# Mutations at the interface of a minibinder and a bacterial protoglobin

The target is a protoglobin domain-containing protein from Gammaproteobacteria. Its binding site is mostly helical, combining aromatic and aliphatic side chains with polar and charged ones, including several arginines.

Target sequence: MHSTMKTLLEQMRITEMEIDGRKRLLEFDNQDVAALLQCRTHVENRLDDIVETFYGIQTSNPDIASLIGDADTLERLENAQRRYIMDLFAGVYDLEYTNNRLRIGLVHKRIGVEPKFYLSAVYLLHSLLVKNITDAMGTSAERDRALLALDELIYFDVTLVFETYI

The binder is a 71-residue minibinder with three helices, the second of which supplies most of the starting contacts.

Starting sequence: SSAERFRDFVRRLGRIARKIDNEDALVALMFLLPALRDAAAAADDDDDDDGGFTEEQQERILDGLQEAANE

Computed backbone of the complex, before any changes:
């Protein structure tokens, strides 16, 4: 598994030079990293609310409830989402981070999920994070800087996911 | 009906999801859930509504998630 994934990444030609170039295009640097790290505790404190709203757990829907009505499956989906969200604020945006995002993209390509479904879900998640950060930080310069950094990182992720569609 | 086909699609998807150990496949399913929720609501309102998931898309998604779950 691990050896095969390295070979796949080499085939896609994503290198540290390519990662640095992508960060420069998005103006993503250490000040953005610091701004995202400042949000980490704020997001972690409300993570259950963010996850529950994203899945619409508070809204009854019989077909989706049937999908996630199994407690083990729900827990695994929620844990995957928690990790995905917290990785955005962990301050580490290196080759391993990039590999994880590329693997997400490869799975989306394999299952043929149309970009509109992926992008709408990203929009929903982004909206929830903006609300959470605003509730925690108010309308402050620190909030504004954090939201800019979040925008840059989300586009970094999105460009990697859509790289697999080409 | 298209709505009944969509409901069958969701049931089959749930069976695959219960077997997924692969984190990447779980994340892909995670990103699909909001669209599935909206489609389910549309199917509940109209028996001819597949919620925007054509039969081909439904089968491709099932096949792709099953393959990812096997990795």
């Amino acid at each position: 598994m691990h050896s095969t994934m390295k070979t796949l990444l080499e085939q896609m030609r994503i290198t540290e030079m390519e990662i640095d170039g992508r960060k420069r295009l998005l103006e993503f640097d250490n000040q953005d990293v610091a701004a995202l790290l400042q949000c980490r505790t704020h997001v972690e404190n409300r993570l259950d609310d963010i996850v529950e709203t994203f899945y619409g757990i508070q809204t009854s829907n019989p077909d989706i409830a049937s999908l996630i009505g199994d407690a083990d499956t729900l827990e695994r989906l929620e844990n995957a989402q928690r990790r995905y969200i917290m990785d955005l604020f962990a301050g580490v945006y290196d080759l391993e981070y990039t590999n994880n995002r590329l693997r997400i993209g490869l799975v989306h390509k394999r299952i043929g999920v149309e970009p509109k479904f992926y992008l709408s879900a990203v929009y929903l998640l982004h909206s929830l994070l903006v609300k959470n950060i605003t509730d925690a930080m108010g309308t402050s310069a620190e909030r504004d800087r954090a939201l800019l950094a979040l925008d840059e990182l989300i586009y970094f992720d999105v460009t990697l996911v859509f790289e697999t569609y080409i | 009906s298209s709505a009944e086909r969509f409901r069958d699609f969701v049931r089959r998807l749930g069976r695959i999801a219960r077997k997924i150990d692969n984190e990447d496949a779980l994340v892909a399913l995670m990103f699909l859930l909001p669209a599935l929720r909206d489609a389910a609501a549309a199917a509940d309102d109209d028996d001819d509504d597949d919620g925007g998931f054509t039969e081909e898309q439904q089968e491709r998604i099932l096949d792709g998630l099953q393959e990812a779950a096997n990795e």

All structures and effects on binding are computed rather than measured. Each trial mutates the template, meaning the best binder so far, and is compared with it.

## The central helix and its neighbours

In trial 1, putting leucine 33 to threonine, alanine 35 to leucine and arginine 60 to phenylalanine into the binder makes predicted affinity fall sharply. Positions 33 and 35 still rest against target Tyr55 and Phe117, respectively. Phe60 gives up the arginine's packing on target Gly112 and only grazes Ile111. The loss cannot be assigned to any one mutation.

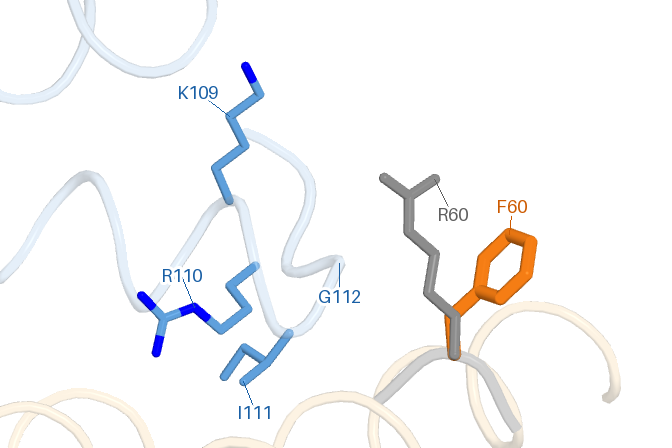
Arginine 60 to phenylalanine, with the old side chain in gray, the new one in orange and target Lys109, Arg110, Ile111 and Gly112 in blue. The close-ups each come from a single predicted structure, whose polar contacts are dashed; a bond that most other predictions lack is treated as absent in the text.

In trial 2, the leucine 36 to tryptophan variant's predicted affinity decreases greatly. Leucine lightly touches target Ile64 and Leu67, whereas tryptophan packs against Leu67, and binder Leu33 and Pro34 gain contact with target Gln58. These gains do not explain the result, although the indole may be too bulky here.

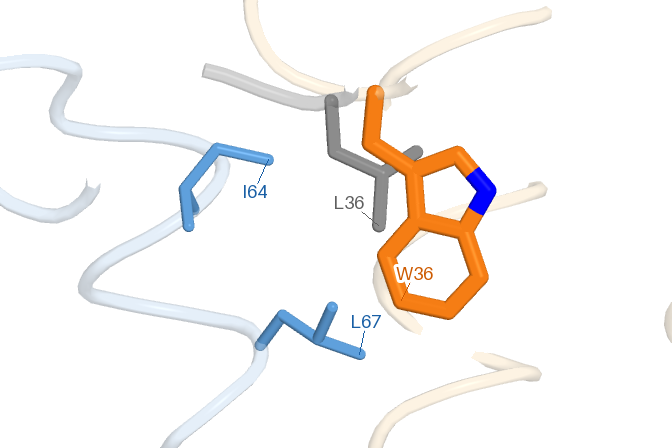
Leucine 36 to tryptophan, beside target Ile64 and Leu67.

Trial 3 changes leucine 33 to alanine, which lowers predicted affinity. Leucine lies against target Tyr55, while alanine makes no lasting contact. A methyl group is probably too short to reach this aromatic surface and shield it from water.

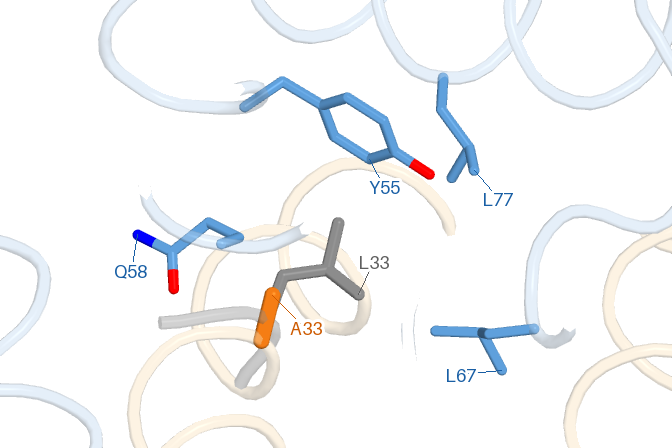
Leucine 33 to alanine, with target Tyr55, Gln58, Leu67 and Leu77.

Computationally, the binder carrying alanine 41 to aspartate in trial 4 binds more favorably than the template. Alanine only brushes target Asn61, whereas aspartate forms a hydrogen bond with it. A carboxylate is a good acceptor and plausibly suits this polar loop residue. Binder Met30 also gains packing on target Phe54, as do binder Leu33 and Pro34 on target Gln58. Asp41 is carried forward in the template.

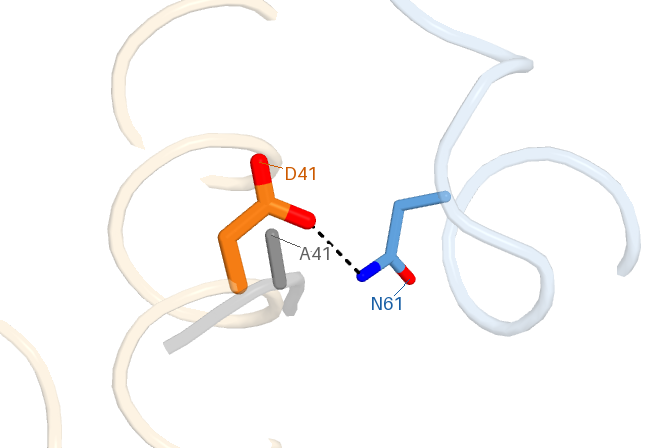
Alanine 41 to aspartate, beside target Asn61.

With alanine 28 to tyrosine, leucine 33 to asparagine and glycine 64 to isoleucine in trial 5, the binder is expected to bind far less tightly. In the template, Ala28 meets target Val107, Leu33 meets target Tyr55, Gln58 and Ile68, and Gly64 skims target Arg110 and Ile111. The variant cannot be placed reliably on the target, so crowding at 28 and lost hydrophobic packing at 33 are only possible explanations.

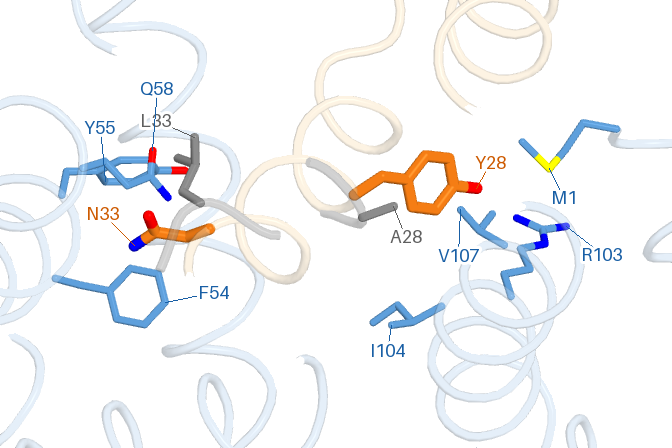
Leucine 33 to asparagine and alanine 28 to tyrosine, with target residues including Tyr55, Gln58, Arg103 and Val107.

In trial 6, introducing leucine 13 to tyrosine makes predicted affinity drop steeply. Both side chains reach from the first helix to target Leu67. Elsewhere, some contacts form, but binder Asp24, Ala28 and Arg60 lose their packing on target Arg103, Val107 and Gly112, respectively. The larger ring may shift how the whole binder sits.

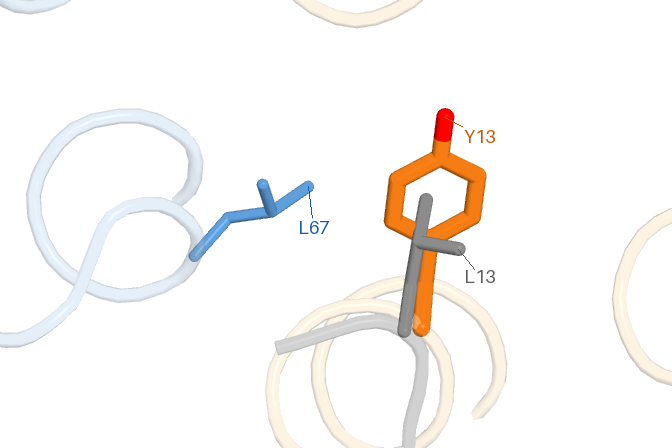
Leucine 13 to tyrosine, next to target Leu67.

The trial 7 variant combines leucine 26 to methionine, proline 34 to tryptophan and glutamate 71 to arginine, and its modelled affinity decreases greatly. Met26 keeps target Arg76 and Leu77 but loses Ala80. Trp34 leaves target Phe54, adds Ile57, Ser120 and Leu124, and makes a backbone hydrogen bond to target Gln58. Arg71 replaces a salt bridge to target Arg110 with a like-charge pairing. Repulsion or crowding could outweigh the broader packing.

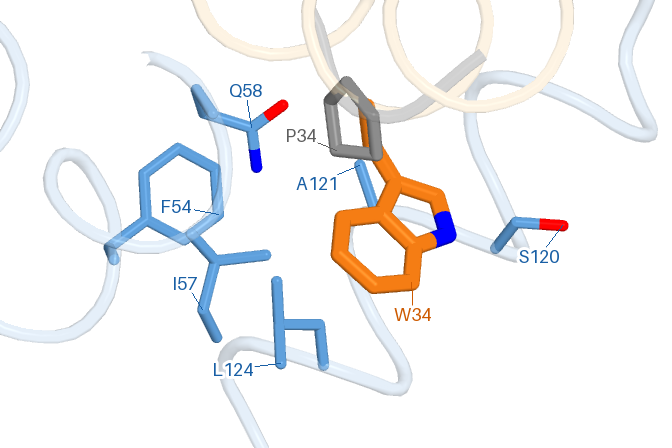
Proline 34 to tryptophan, among target Phe54, Ile57, Gln58, Ser120, Ala121 and Leu124.

Trial 8 changes methionine 30 to isoleucine, leucine 33 to alanine and leucine 36 to alanine, which lowers predicted affinity severely. Ile30 retains target Phe54 and Gln81 but trades Tyr84 for Ala80. Ala33 keeps target Gln58 while losing Tyr55 and Ile68, and Ala36 scarcely reaches target Ile64. Since Ala33 alone is unfavorable in trial 3, it probably contributes here.

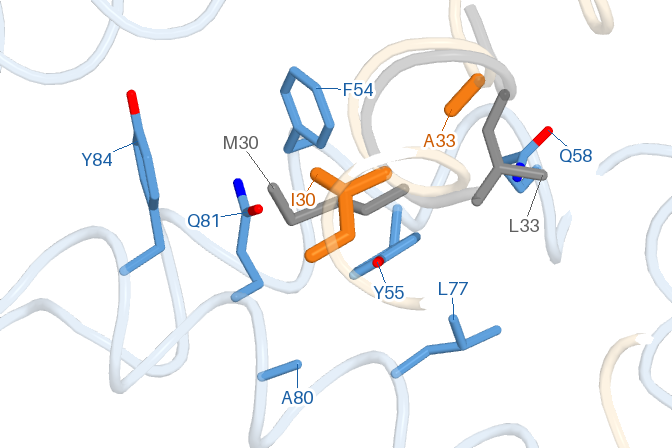
Methionine 30 to isoleucine and leucine 33 to alanine, with target residues including Phe54, Tyr55, Gln58, Gln81 and Tyr84.

In trial 9, the binder carrying methionine 30 to proline, proline 34 to serine and leucine 36 to methionine is computed to bind much less favorably than the template. Pro30 exchanges target Tyr84 for Tyr55, Ser34 keeps target Ala121 but loses Phe54 and Gln58, and Met36 settles more firmly on target Ile64 and Leu67. Proline lacks a backbone amide hydrogen, so moving it one turn may distort the helix, although this trial does not isolate that effect.

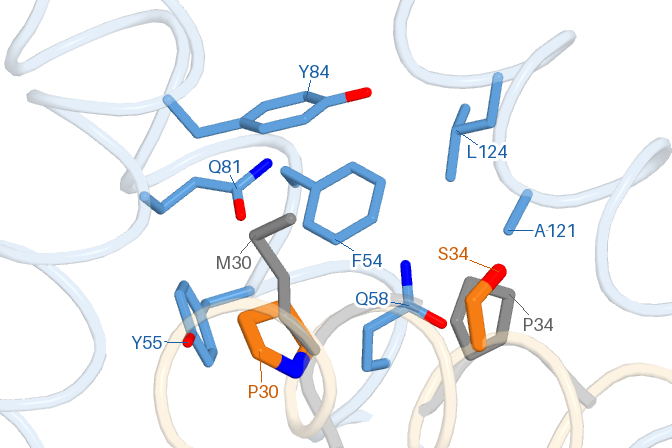
Methionine 30 to proline and proline 34 to serine, with target residues including Phe54, Tyr55, Gln58, Tyr84 and Ala121.

## The flanking contacts and the helical core

With glutamine 57 to histidine in trial 10, the binder is expected to bind about as tightly as before. Glutamine hydrogen bonds to target Glu114, while histidine leans on that residue and bonds to the backbone of target Gly112. One polar contact appears to substitute for another. The template keeps Gln57.

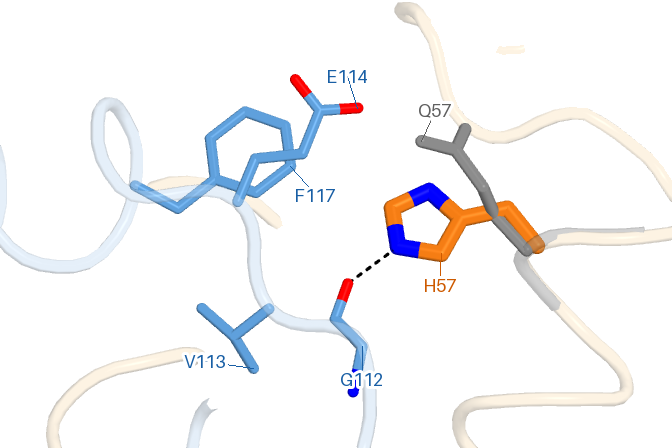
Glutamine 57 to histidine, near target Gly112, Val113, Glu114 and Phe117.

When trial 11 puts leucine 33 to phenylalanine into the binder, predicted affinity holds. The ring preserves contact with target Tyr55, Gln58 and Ile68 and extends to Ile64, Leu67 and Leu77. Together with the alanine result, this suggests that the position needs a sizeable hydrophobic group and that leucine is large enough. Leu33 stays.

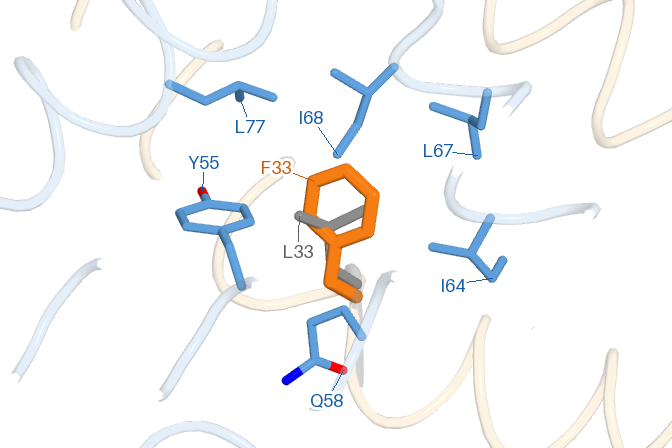
Leucine 33 to phenylalanine, among target Tyr55, Gln58, Ile64, Leu67, Ile68 and Leu77.

The trial 12 variant combines valine 10 to leucine, leucine 65 to phenylalanine and alanine 68 to isoleucine, and its predicted affinity increases. Leu10 keeps target Leu67 and moves from the target's charged Asp63 to its nonpolar Ile64. Previously, positions 65 and 68 only graze target Ile111 and Arg110, respectively, and now both press against Ile111. Binder Glu67 also gains a salt bridge to target Arg110. Better hydrophobic packing on the flanks is a plausible cause, although the individual contributions are unknown. All three mutations enter the template.

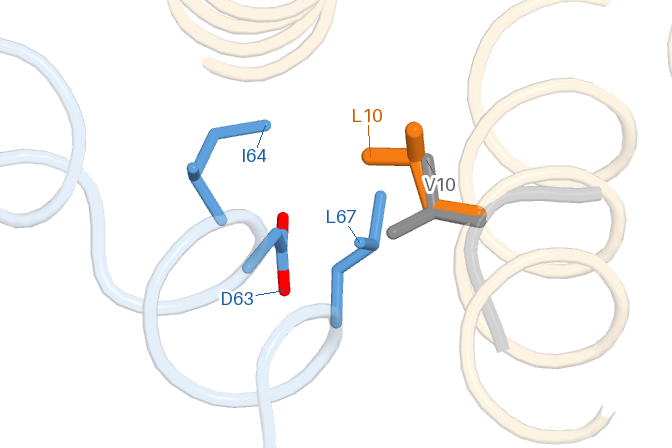
Valine 10 to leucine, beside target Asp63, Ile64 and Leu67.

Trial 13 changes isoleucine 20 to aspartate, alanine 40 to glutamate and glycine 64 to isoleucine, which greatly lowers modelled affinity. Position 20 keeps its backbone hydrogen bond to target Arg76, and binder Ile64 packs against target Arg110 and Ile111, where glycine makes little contact. Glu40 gives up alanine's packing on target Ile64 and bonds to target Asn61, but lies close to target Asp63. Repulsion between these carboxylates may contribute, as may the lost hydrogen bonds from binder Asp44 and Gln57 to target Asn61 and Glu114.

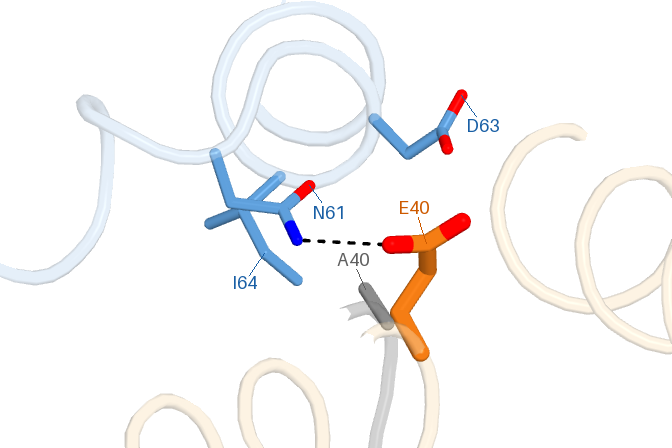
Alanine 40 to glutamate, near target Asn61, Asp63 and Ile64.

Computationally, the binder carrying arginine 18 to glutamate, leucine 26 to phenylalanine and leucine 33 to valine in trial 14 compares very unfavorably with the template. Position 18 loses its backbone hydrogen bond to target Arg76 and brings a negative charge near target Asp70. Phe26 adds target Thr73 to Arg76 and Leu77, while Val33 loses target Gln58 and hardly reaches Tyr55. Both the charge reversal and the shorter side chain at 33 are plausible liabilities.

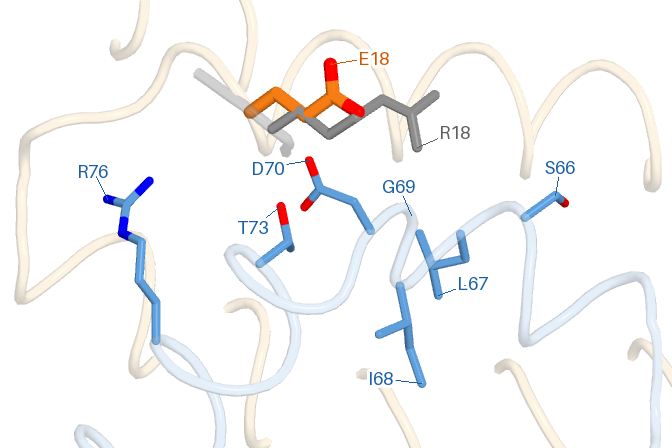
Arginine 18 to glutamate, with target residues including Asp70, Thr73 and Arg76.

With aspartate 24 to glutamine, proline 34 to threonine and arginine 60 to glutamate in trial 15, the binder is expected to bind about as tightly as the template. Gln24 loses the salt bridge to target Arg103 but lies against it and Ile104. Thr34 exchanges proline's packing for a hydrogen bond to target Gln58. Glu60 loses the bond to the backbone of target Lys109 and adds contact with Ile111. Gains and losses may cancel, and none of these mutations is kept.

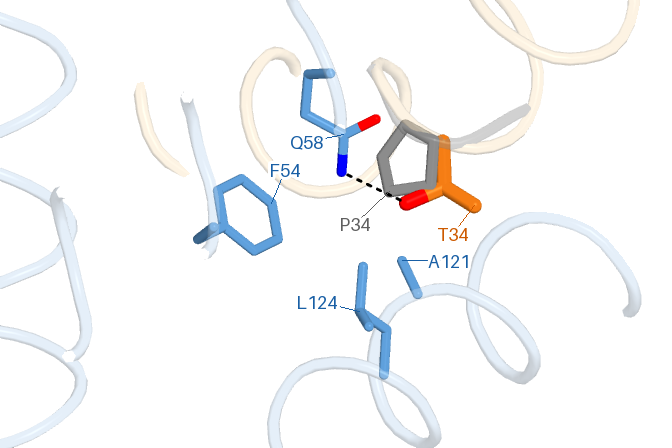
Proline 34 to threonine, among target Phe54, Gln58, Ala121 and Leu124.

When trial 16 introduces leucine 36 to valine, predicted affinity holds. Valine rests on target Ile64, which leucine only brushes, while binder Ala40 loses contact with that same residue. This position seems to accept a smaller aliphatic group more readily than tryptophan. The template retains Leu36.

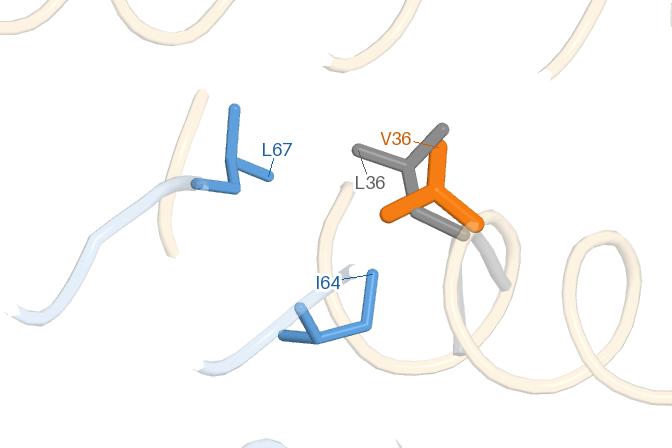
Leucine 36 to valine, beside target Ile64 and Leu67.

## The binder's loops and the edge of the interface

In trial 17, the aspartate 21 to tryptophan variant's predicted affinity is maintained. Aspartate makes only glancing contact with target Arg76, whereas tryptophan packs against it. Aromatic rings often pair well with arginine, but this loop contact seems to bring no net benefit, and Asp21 stays.

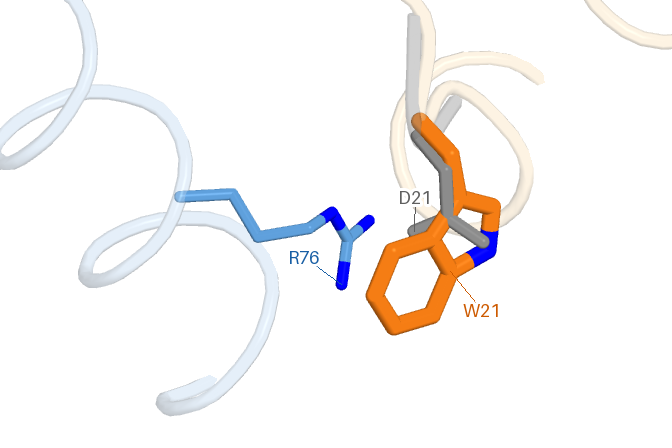
Aspartate 21 to tryptophan, next to target Arg76.

Trial 18 changes alanine 43 to leucine, aspartate 45 to alanine and glycine 51 to alanine, which leaves predicted affinity essentially unchanged. None of these positions touches the target consistently before or after mutation, which probably explains the neutral result. The template remains as it is.

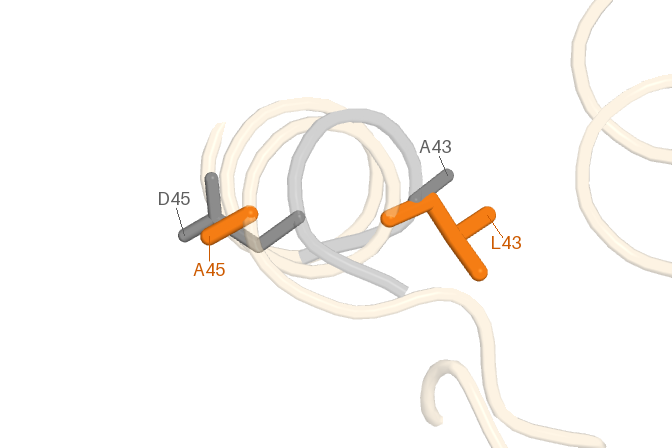
Alanine 43 to leucine and aspartate 45 to alanine, with no target residue close enough to be drawn.

In trial 19, the binder carrying isoleucine 20 to leucine is computed to bind comparably to the template. Both residues hydrogen bond to target Arg76 through the backbone, an interaction that exchanging similar side chains would be expected to preserve. Ile20 is retained.

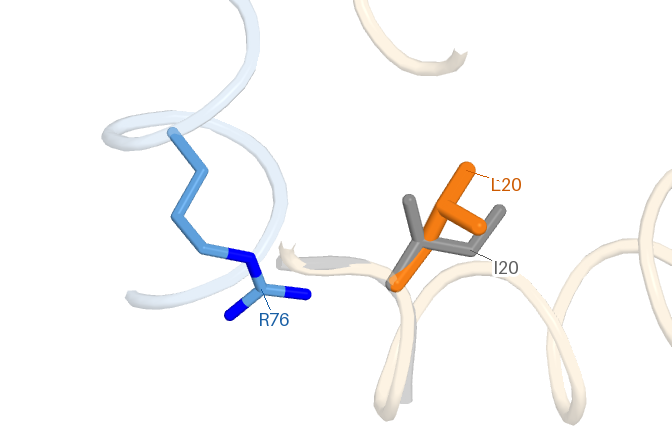
Isoleucine 20 to leucine, beside target Arg76.

## The whole interface

The best design comes from trial 12 and carries valine 10 to leucine, alanine 41 to aspartate, leucine 65 to phenylalanine and alanine 68 to isoleucine. Its predicted binding is far better than that of the starting design, and its interface is modelled with confidence.

Final sequence: SSAERFRDFLRRLGRIARKIDNEDALVALMFLLPALRDAADAADDDDDDDGGFTEEQQERILDGFQEIANE

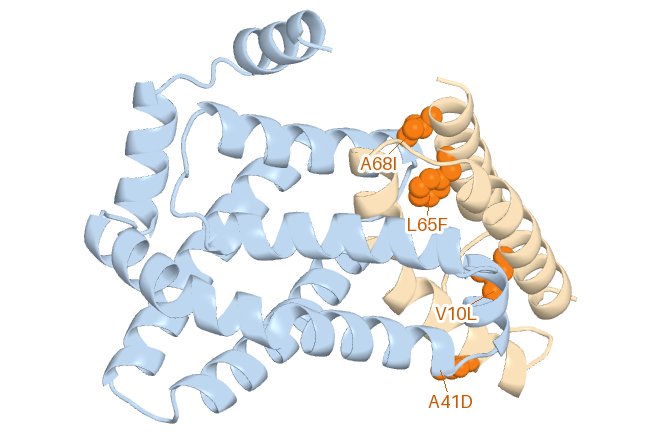
The final complex, with the target in pale blue, the binder in pale orange and the side chains that differ from the start as orange spheres.

The predictions favor a binder whose central helix presents a largely hydrophobic face. Binder Leu26 and Leu29 cover target Leu77, Val27 meets target Ile104, and Met30 meets target Phe54 and Gln81. Binder Phe31 sits among target Tyr84, His108 and Tyr118, and Leu32 against target Val113 and Phe117. These roles rest on modelled contacts, since none of those positions is mutated alone. The evidence is more direct at binder position 33, where leucine or phenylalanine reaches target Tyr55, and at 36, where leucine or valine serves.

Around this core, the predictions favor aspartate at binder position 41, facing target Asn61. They also favor larger hydrophobic residues at 10, 65 and 68 as a group, against target Ile64, Leu67 and Ile111. The best design pairs binder Glu23 with target Arg83, Asp24 with target Arg103, and Glu67 and Glu71 with target Arg110, although the Asp24 salt bridge is dispensable in one combination. Binder positions 18 and 20 hold target Arg76 through backbone hydrogen bonds.

The predictions disfavor alanine at binder position 33, tryptophan at 36 and tyrosine at 13. With less certainty, because the mutations come in groups, they also disfavor other short or polar residues at 33, proline at 30, and new like charges near target Asp63, Asp70 or Arg110. Extra contact alone, as with phenylalanine at binder position 33 or tryptophan at 21, is not enough to raise predicted affinity.